# An antibody Fv against a nucleotidyl transferase domain

## The target and its site

The target was a polymerase nucleotidyl transferase domain-containing protein from the Terrabacteria group, possibly a single domain of it.

Target sequence: MLAVAEIADGVKEVAADYPVERIELFGSYAQNRATDNSDVDLLVEFTSLAVSLLTLSSLRRNLENRLGVSVDLVHLPLPEGSFLDVGETVMLYER

The binder was an antibody Fv with heavy and light variable domains.

Starting design: VH: EVQLLESGGGLVQPGGSLRLTCATSGFTFDDYIMSWVRQAPGKGLEWVSSYREYNGLKYYADSVKGRFTISRDNSKSTLSLHMNSLRAEDSALYFCAKLEISDDDGAGLGSWGQGTLVTVSS VL: DIQMTQSPSTLSASVGDRVTITCRASQSIYDLLAWYQQKPGKAPKLLIYTASNLQSGVPSRFSGSGSGTEFTLTISSLQPDDFATYYCQHDKRRSMTFGQGTKVEIK

The predicted pose of the binder on its target:
């Protein structure tokens, strides 16, 4: 199980090489209820609405490799009425 | 060959509603971004809304937020724009366009339909 | 919102002239800018994406440059087919905004 500071360090290192505007942490890690089986849940906003699927896949894989845990990336903006309740978030990276 | 055909335009009174449809063909279902762009007679281009197939994300110009809804019907390969609370300022030729995404994340509207005319008048 | 301002609004030129159109963004859009050509009664045609990349099938007399807030479309030697209206457009973040257009007319 990672500390939030470790997640932040890894996110900052990886995100600098991608067209990312900002990344926020949500879910169990942001709510201080993560376990050893928890995924790292990240909200991402890109510099362009048109980021390619290759770039998305590369970002997720590199984050997983750097952090050593499974990563879920959720694109901003969230749809109104989404099932996803992100709750409290922690800003990890801002361009 | 990418083909885009808009329909559903017409004459409507202010405050009314209209549904535009864009029939699409000639590209694969992996991921794409479709846009609505409008042009009032004798005026410039104005982006209205975009839809990204990959994750169903929807984007709106500030001038139409809360009034217009973009949606897609996967079974019919059609994109729709539901327009409510229409105003005279919404009168325009409405184009459906497909965003081309390069390997390096460059993007531009590379395929366009012929447009469907919406006229809002009392 | 990011405002896109083109200059000039109208330009008179002769065949063979070098034509330069500028586009200014109200804040940095990095290189996230495209150029379009539109002729009366037609849909727009993509010319340039990512500020400087020529779309397939577009003549090499068209070129784009710039980054940040200032961008330029250049036609090195104007041809009869180039009399049209030109638009810049950004796709930064969650929106796409066009400039107001530059009409290139025959002198």
């Amino acid at each position: 199980m990672l500390a939030v500071a470790e997640i932040a360090d890894g996110v900052k290192e990886v995100a600098a090489d991608y067209p990312v505007e900002r990344i926020e942490l949500f879910g169990s890690y942001a709510q201080n209820r993560a376990t050893d089986n928890s995924d790292v849940d990240l909200l991402v906003e890109f510099t362009s609405l048109a980021v390619s699927l290759l770039t998305l896949s590369s970002l997720r894989r590199n984050l997983e490799n750097r952090l050593g845990v499974s990563v879920d990336l959720v694109h901003l903006p969230l749809p109104e009425g989404s099932f996803l309740d992100v709750g409290e978030t922690v800003m990890l990276y801002e361009r | 060959e990418v083909q885009l055909l808009e329909s559903g335009g017409g004459l409507v009174q202010p405050g009314g509603s209209l549904r535009l449809t864009c029939a699409t063909s000639g590209f694969t279902f992996d991921d794409y971004i479709m846009s609505w762009v409008r042009q009032a007679p004798g005026k410039g281009l104005e982006w209205v809304s975009s839809y990204r197939e990959y994750n169903g994300l929807k984007y709106y110009a500030d001038s139409v937020k809360g009034r217009f809804t973009i949606s897609r019907d996967n079974s019919k390969s059609t994109l729709s724009l539901h327009m409510n609370s229409l105003r005279a300022e919404d009168s325009a030729l409405y184009f459906c366009a497909k965003l081309e995404i390069s390997d390096d994340d460059g993007a531009g509207l590379g395929s366009w339909g012929q447009g469907t005319l919406v006229t809002v008048s009392s | 919102d990011i405002q896109m301002t083109q200059s000039p609004s109208t330009l008179s030129a002769s065949v063979g002239d070098r034509v330069t159109i500028t586009c200014r963004a109200s804040q940095s859009i990095y290189d996230l800018l495209a150029w379009y050509q539109q002729k009366p009664g037609k849909a727009p045609k993509l010319l340039i994406y990512t500020a400087s990349n020529l779309q397939s099938g577009v003549p090499s007399r068209f070129s784009g440059s710039g980054s940040g807030t200032e961008f330029t479309l250049t036609i090195s030697s104007l041809q009869p087919d180039d009399f049209a209206t030109y638009y810049c457009q950004h796709d930064k973040r969650r929106s796409m905004t066009f400039g107001q257009g530059t009409k290139v007319e025959i002198k």

The site centered on the target's T47 to S52 loop and the helix after it. Beside it lay the charged strand residues E21, R22 and E45, and the stretch from H75 to E80. Numbering runs sequentially along each chain, and binder residues are marked heavy or light. All structures and binding outcomes here were computed, and none was measured.

## Around the central loop

Round 1 edited heavy D to G at position 31 and light L to F at position 32, upon which the complex was predicted to form far less readily. Heavy D31 had rested against target L53, and light L32 against T47 and S48. Glycine removes a side chain and phenylalanine may crowd the loop, but the variant could not be placed reliably enough to tell.

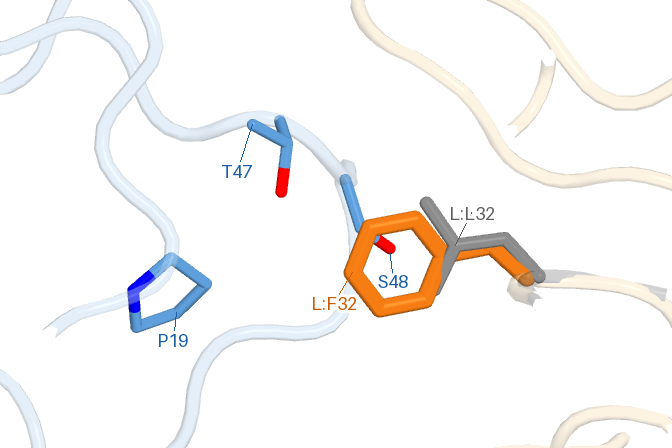
Light L to F at position 32 near target P19, T47 and S48, with the old side chain gray, the new one orange and target residues blue. The close-ups each come from a single predicted structure, whose polar contacts are dashed; the text goes by what most predictions agree on, which may be fewer bonds.

In round 2, the computed binding call for heavy R to Y at position 52 with heavy I to P at position 101 was a large loss. The arginine had hydrogen-bonded to the target backbone at L49 and V51, while the isoleucine lay against A50 and S52. No dependable complex emerged, perhaps because proline constrained CDR-H3 or tyrosine fitted poorly.

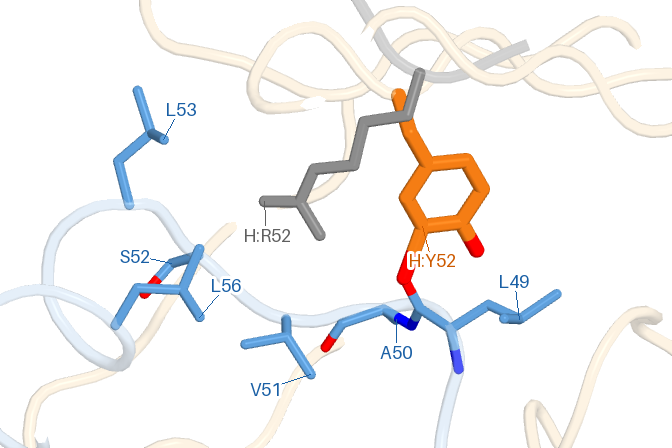
Heavy R to Y at position 52, with target L49 to L53 and L56.

In round 3, heavy R to K at position 52 and light L to K at position 32 sharply lowered predicted binding. The binder's placement became uncertain. Lysine kept the arginine's charge without its forked hydrogen-bonding group, and in the light chain it put a charge where leucine had covered target T47 and S48.

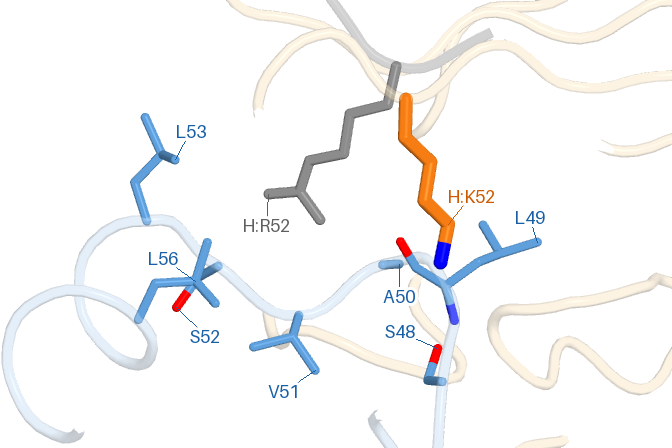
Heavy R to K at position 52, laid onto the earlier pose, with target S48 to L53 and L56.

Round 4 paired heavy D to E at position 105 with light R to Q at position 93, which was predicted to be strongly unfavorable. Heavy D105 had hydrogen-bonded to target S52 and T55. Light R93 had made a salt bridge with E45 and backbone bonds with T47 and L49. The longer acid may have overshot its partners, though no trustworthy structure was available to check.

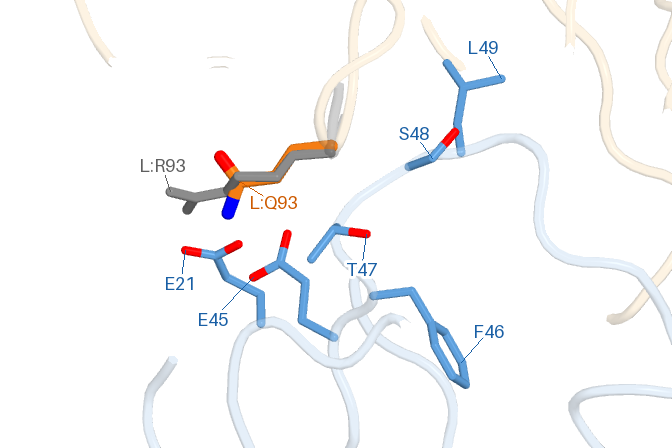
Light R to Q at position 93, with target E21 and E45 to L49.

Upon editing heavy R to Y at position 52 and light Y to D at position 30 in round 5, the modelled complex formed far less readily. Its geometry was unresolved. Light Y30 had hydrogen-bonded to target E21 and leaned on T47 and R95, so aspartate plausibly traded a useful ring for repulsion by E21.

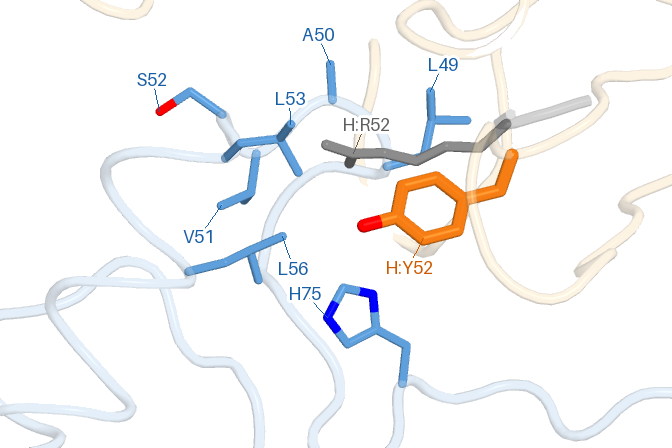
Heavy R to Y at position 52, laid onto the earlier pose, with target L49 to L53, L56 and H75.

The predicted call in round 6, for heavy Y to S at position 54 with light K to F at position 92, was a large loss. Light K92 had only grazed target E21 and T47, whereas heavy Y54 had covered L53 and L56, which serine is probably too small to do. No reliable arrangement was found, and the starting design remained the best design so far.

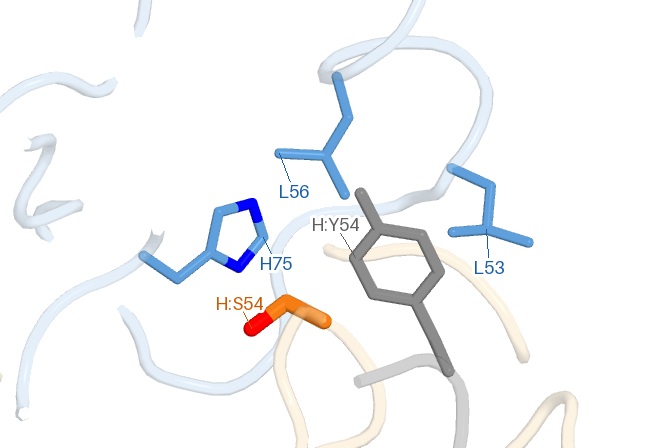
Heavy Y to S at position 54, laid onto the earlier pose, with target L53, L56 and H75.

## CDR-H2 and the light-chain loops

In round 7, heavy Y to F at position 59 and light D to H at position 91 raised predicted binding. Phenylalanine kept the tyrosine's contacts with target L49 and P77, nonpolar partners with little use for a hydroxyl. Histidine still hydrogen-bonded to S48 and added a backbone bond with L49. Elsewhere, heavy D31 left L53, and heavy R52 and N55 lost bonds to V51 and H75. Shedding polarity may have outweighed those losses. Both edits were carried forward.

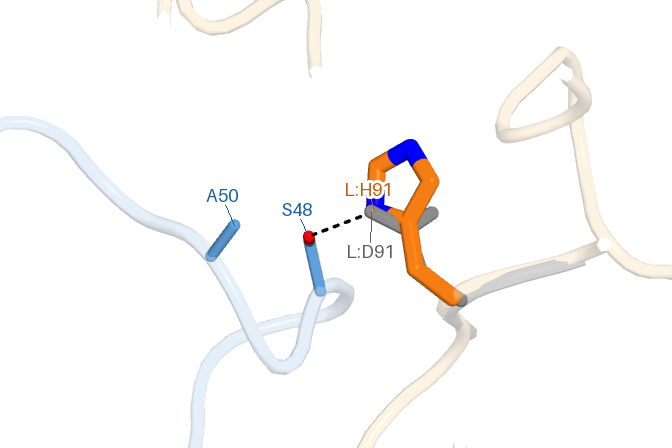
Light D to H at position 91, with target S48 and A50.

Round 8, with light Y to W at position 30 and light L to I at position 32, was computed to be strongly unfavorable. Tryptophan kept target R95 but lost the E21 hydrogen bond, and both new residues lost T47. Light H91 and M96 also let go of L49, suggesting that even similar side chains could loosen the light chain's grip.

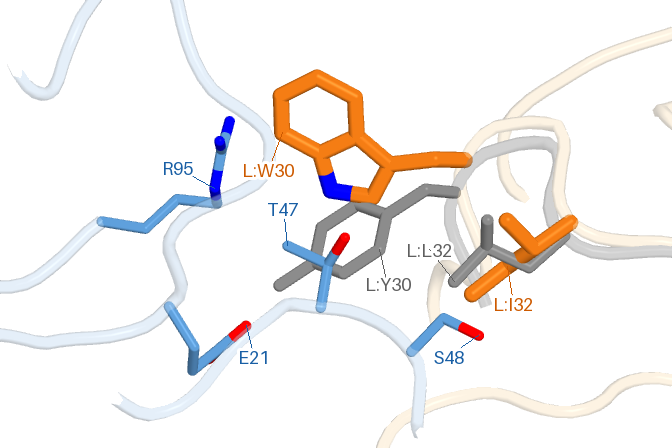
Light Y to W at position 30 and L to I at position 32, with target E21, T47, S48 and R95.

Upon editing heavy R to N at position 52 and heavy F to L at position 59 in round 9, the complex was predicted to form about as readily. The arginine had by then been bonding to the target backbone at L76, while asparagine made no lasting contact. Leucine kept L49 but not P77, and heavy Y54 lost L56 and H75. New contacts from heavy Y32 to A50, V51 and L53 may have compensated, so the arginine was apparently not indispensable. Neither edit was kept.

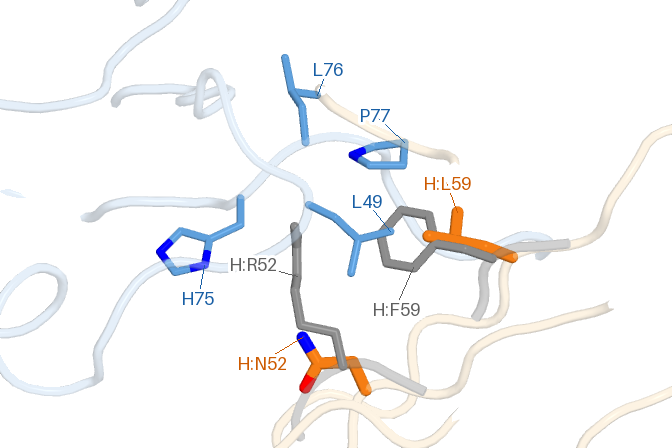
Heavy F to L at position 59 and R to N at position 52, with target L49 and H75 to P77.

For round 10, the computed call for heavy L to Y at position 57 with light Y to K at position 30 was a large loss. The new tyrosine met target P77 and P79, as leucine had. Lysine gave up E21 and T47 and sat near the like-charged R95, a plausible source of repulsion.

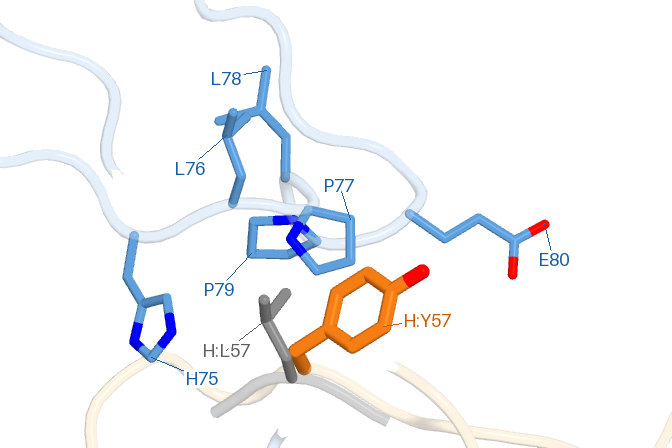
Heavy L to Y at position 57, with target H75 to E80.

In round 11, heavy R to V at position 52 and light R to F at position 93 lowered predicted binding. Valine lost the bond to target L76 and only brushed L49. Phenylalanine preserved the E21 contact and the backbone bonds with T47 and L49, but could form no salt bridge with E45. Either polar loss may have contributed, and the round 7 design remained the best design so far.

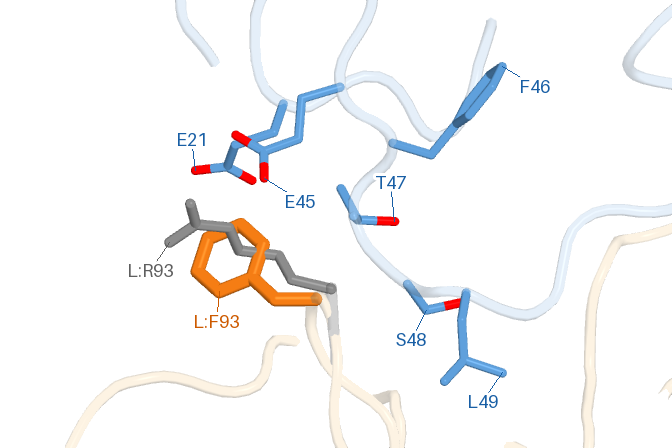
Light R to F at position 93, with target E21 and E45 to L49.

## The proline flank and the charged strands

Round 12 combined heavy I to L at position 33 with heavy L to A at position 57, and the prediction was favorable. The new leucine kept target L49 but lost A50, and alanine largely withdrew from P77 and P79. Heavy N55 gained a backbone partner in H75, heavy K58 a salt bridge with E80, and heavy I101 a contact with V51, although light R93 lost its E45 bridge. The smaller side chain may have let CDR-H2 settle closer. Both edits were retained.

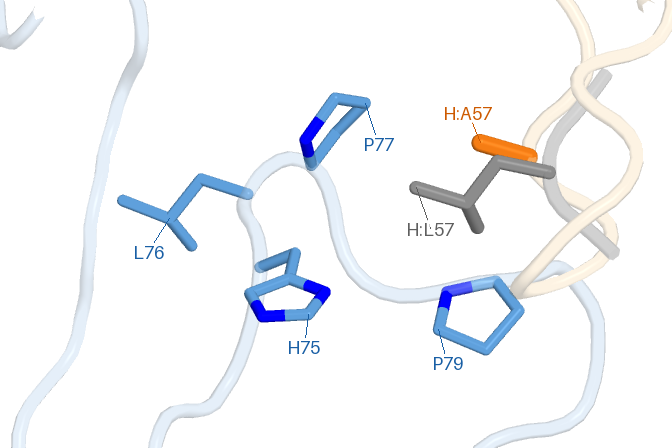
Heavy L to A at position 57, with target H75 to P77 and P79.

Upon editing heavy Y to S at position 54 and heavy F to Y at position 59 in round 13, the modelled complex formed far less readily. No credible placement remained. The edits removed the ring covering target L53, L56 and H75 and restored a hydroxyl beside L49 and P77. Serine had now featured in two large losses, which implicated it without isolating it.

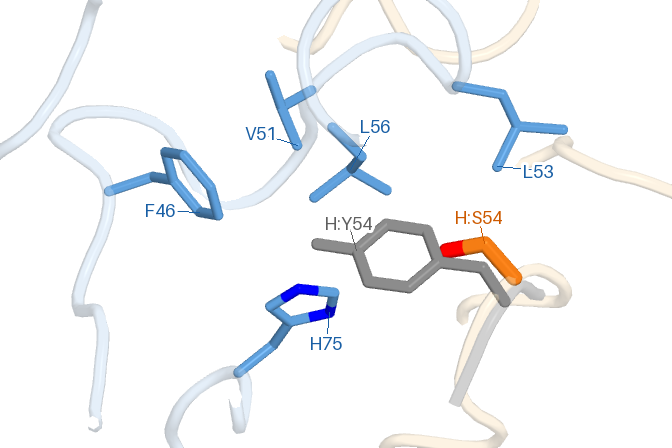
Heavy Y to S at position 54, laid onto the earlier pose, with target F46, V51, L53, L56 and H75.

The predicted call in round 14, for heavy A to M at position 57 with light R to M at position 94, was a large loss. The heavy-chain methionine regained target P77 and P79. The light-chain one kept P77 and escaped the like charge of R22, but forfeited the E45 salt bridge. The binder shifted, and CDR-H2 lost L56, H75 and L76, so added nonpolar contact seemed a poor exchange.

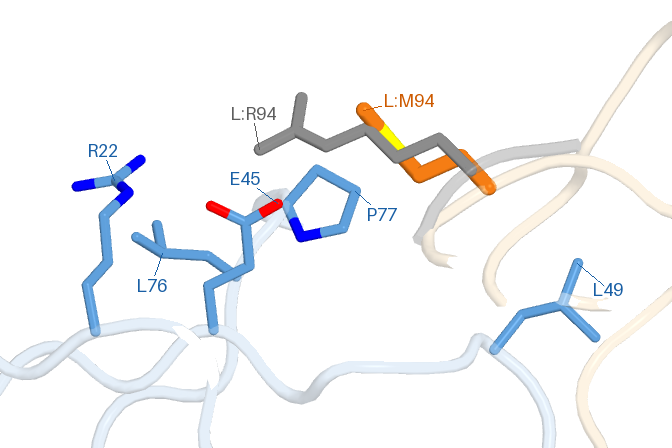
Light R to M at position 94, with target R22, E45, L49, L76 and P77.

In round 15, heavy R to H at position 52 and heavy K to R at position 58 greatly lowered predicted binding. Histidine bonded to the target backbone at V51 instead of L49 and L76. The new arginine lost lysine's salt bridge with E80, suggesting that charge alone was insufficient. Heavy N55 also lost H75, and heavy D103 lost S52 and L54.

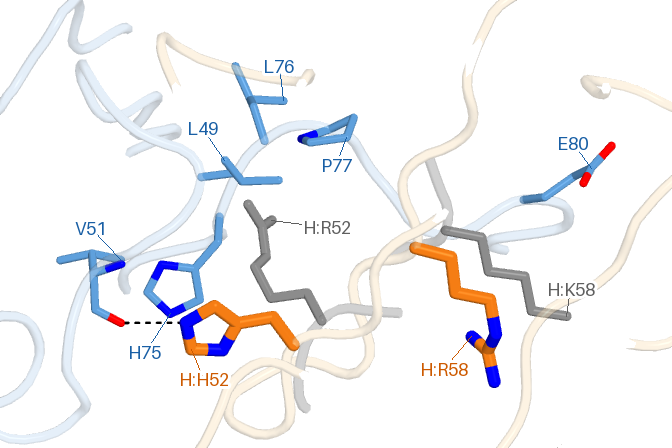
Heavy R to H at position 52 and K to R at position 58, with target L49, V51, H75 to P77 and E80.

Round 16, with light Y to N at position 30 and light R to P at position 93, was computed to be strongly unfavorable. Both residues left target E21 and T47 as the binder moved, with asparagine skimming N65 and proline meeting D17. Proline lacks an amide hydrogen, which may explain why the backbone pairing with T47 and L49 vanished. The round 12 design remained the best design so far.

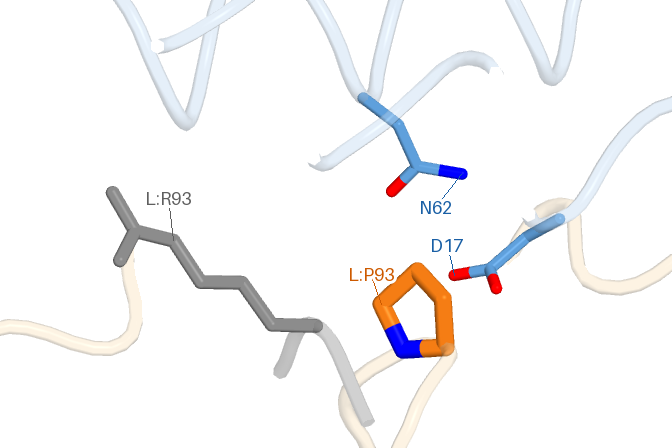
Light R to P at position 93, with the old binder laid onto the new pose, near target D17 and N62.

Upon editing heavy Y to F at position 54 and light H to L at position 91 in round 17, the complex was predicted to form more readily. Phenylalanine kept target L56 and H75 and exchanged L53 for V51, a largely nonpolar setting that probably suited it. Leucine retained only the backbone bond to S48, so its contacts did not explain the gain. Heavy N55 added a bond to the P77 backbone and heavy L99 met A50, while heavy R52 lost its bond to L49. Both edits were kept.

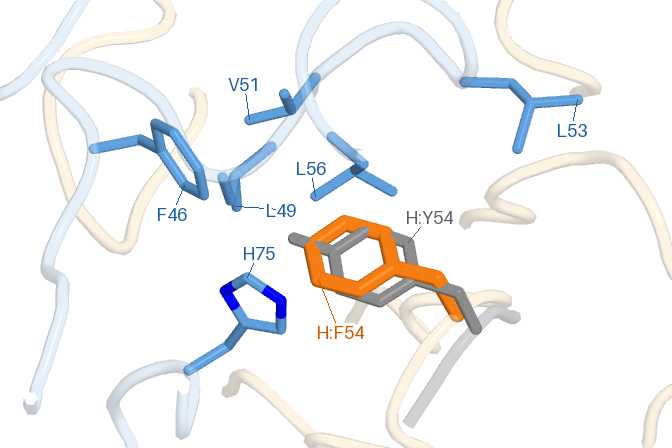
Heavy Y to F at position 54, with target F46, L49, V51, L53, L56 and H75.

## What the target wants from a binder

The round 17 design was the best overall, with a confidently modelled interface and far better predicted binding than the start. It carried heavy L33, F54, A57 and F59, and light L91.

Final design: VH: EVQLLESGGGLVQPGGSLRLTCATSGFTFDDYLMSWVRQAPGKGLEWVSSYREFNGAKFYADSVKGRFTISRDNSKSTLSLHMNSLRAEDSALYFCAKLEISDDDGAGLGSWGQGTLVTVSS VL: DIQMTQSPSTLSASVGDRVTITCRASQSIYDLLAWYQQKPGKAPKLLIYTASNLQSGVPSRFSGSGSGTEFTLTISSLQPDDFATYYCQHLKRRSMTFGQGTKVEIK

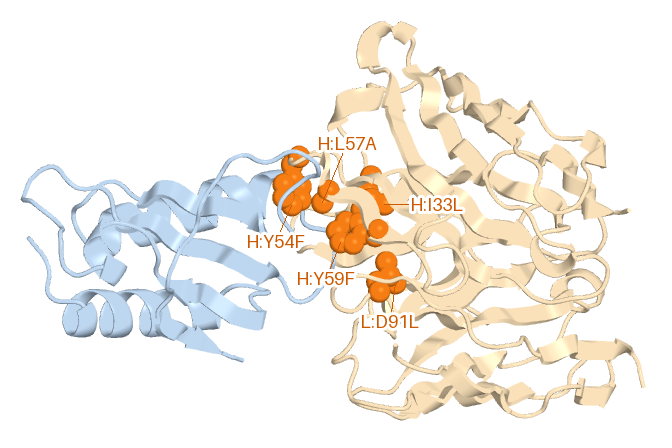
The whole final complex, with the target pale blue, the binder pale orange and side chains that differ from the start as orange spheres.

Edits always came in pairs, so preferences at single positions are inferences. The predictions favored nonpolar cover for target L49 from heavy L33, heavy F59 and light M96, and for A50 from heavy L99 and I101. They favored phenylalanine at heavy 54, against V51, L56 and H75, and a small residue at heavy 57, beside P77.

Polar contacts framed this core. Heavy R52 and N55 bonded to the target backbone from H75 to P77, and heavy D105 to S52 and T55. Heavy K58 paired with E80, light R94 with E45, and light Y30 with E21. Light positions 91 and 93 held T47 to L49 through their backbones, with an uncharged side chain favored at 91.

The predictions argued against replacing light Y30 or L32, shrinking heavy 54 to serine, putting proline at light 93 or heavy 101, and disturbing the salt bridges to E45 and E80 from light R94 and heavy K58.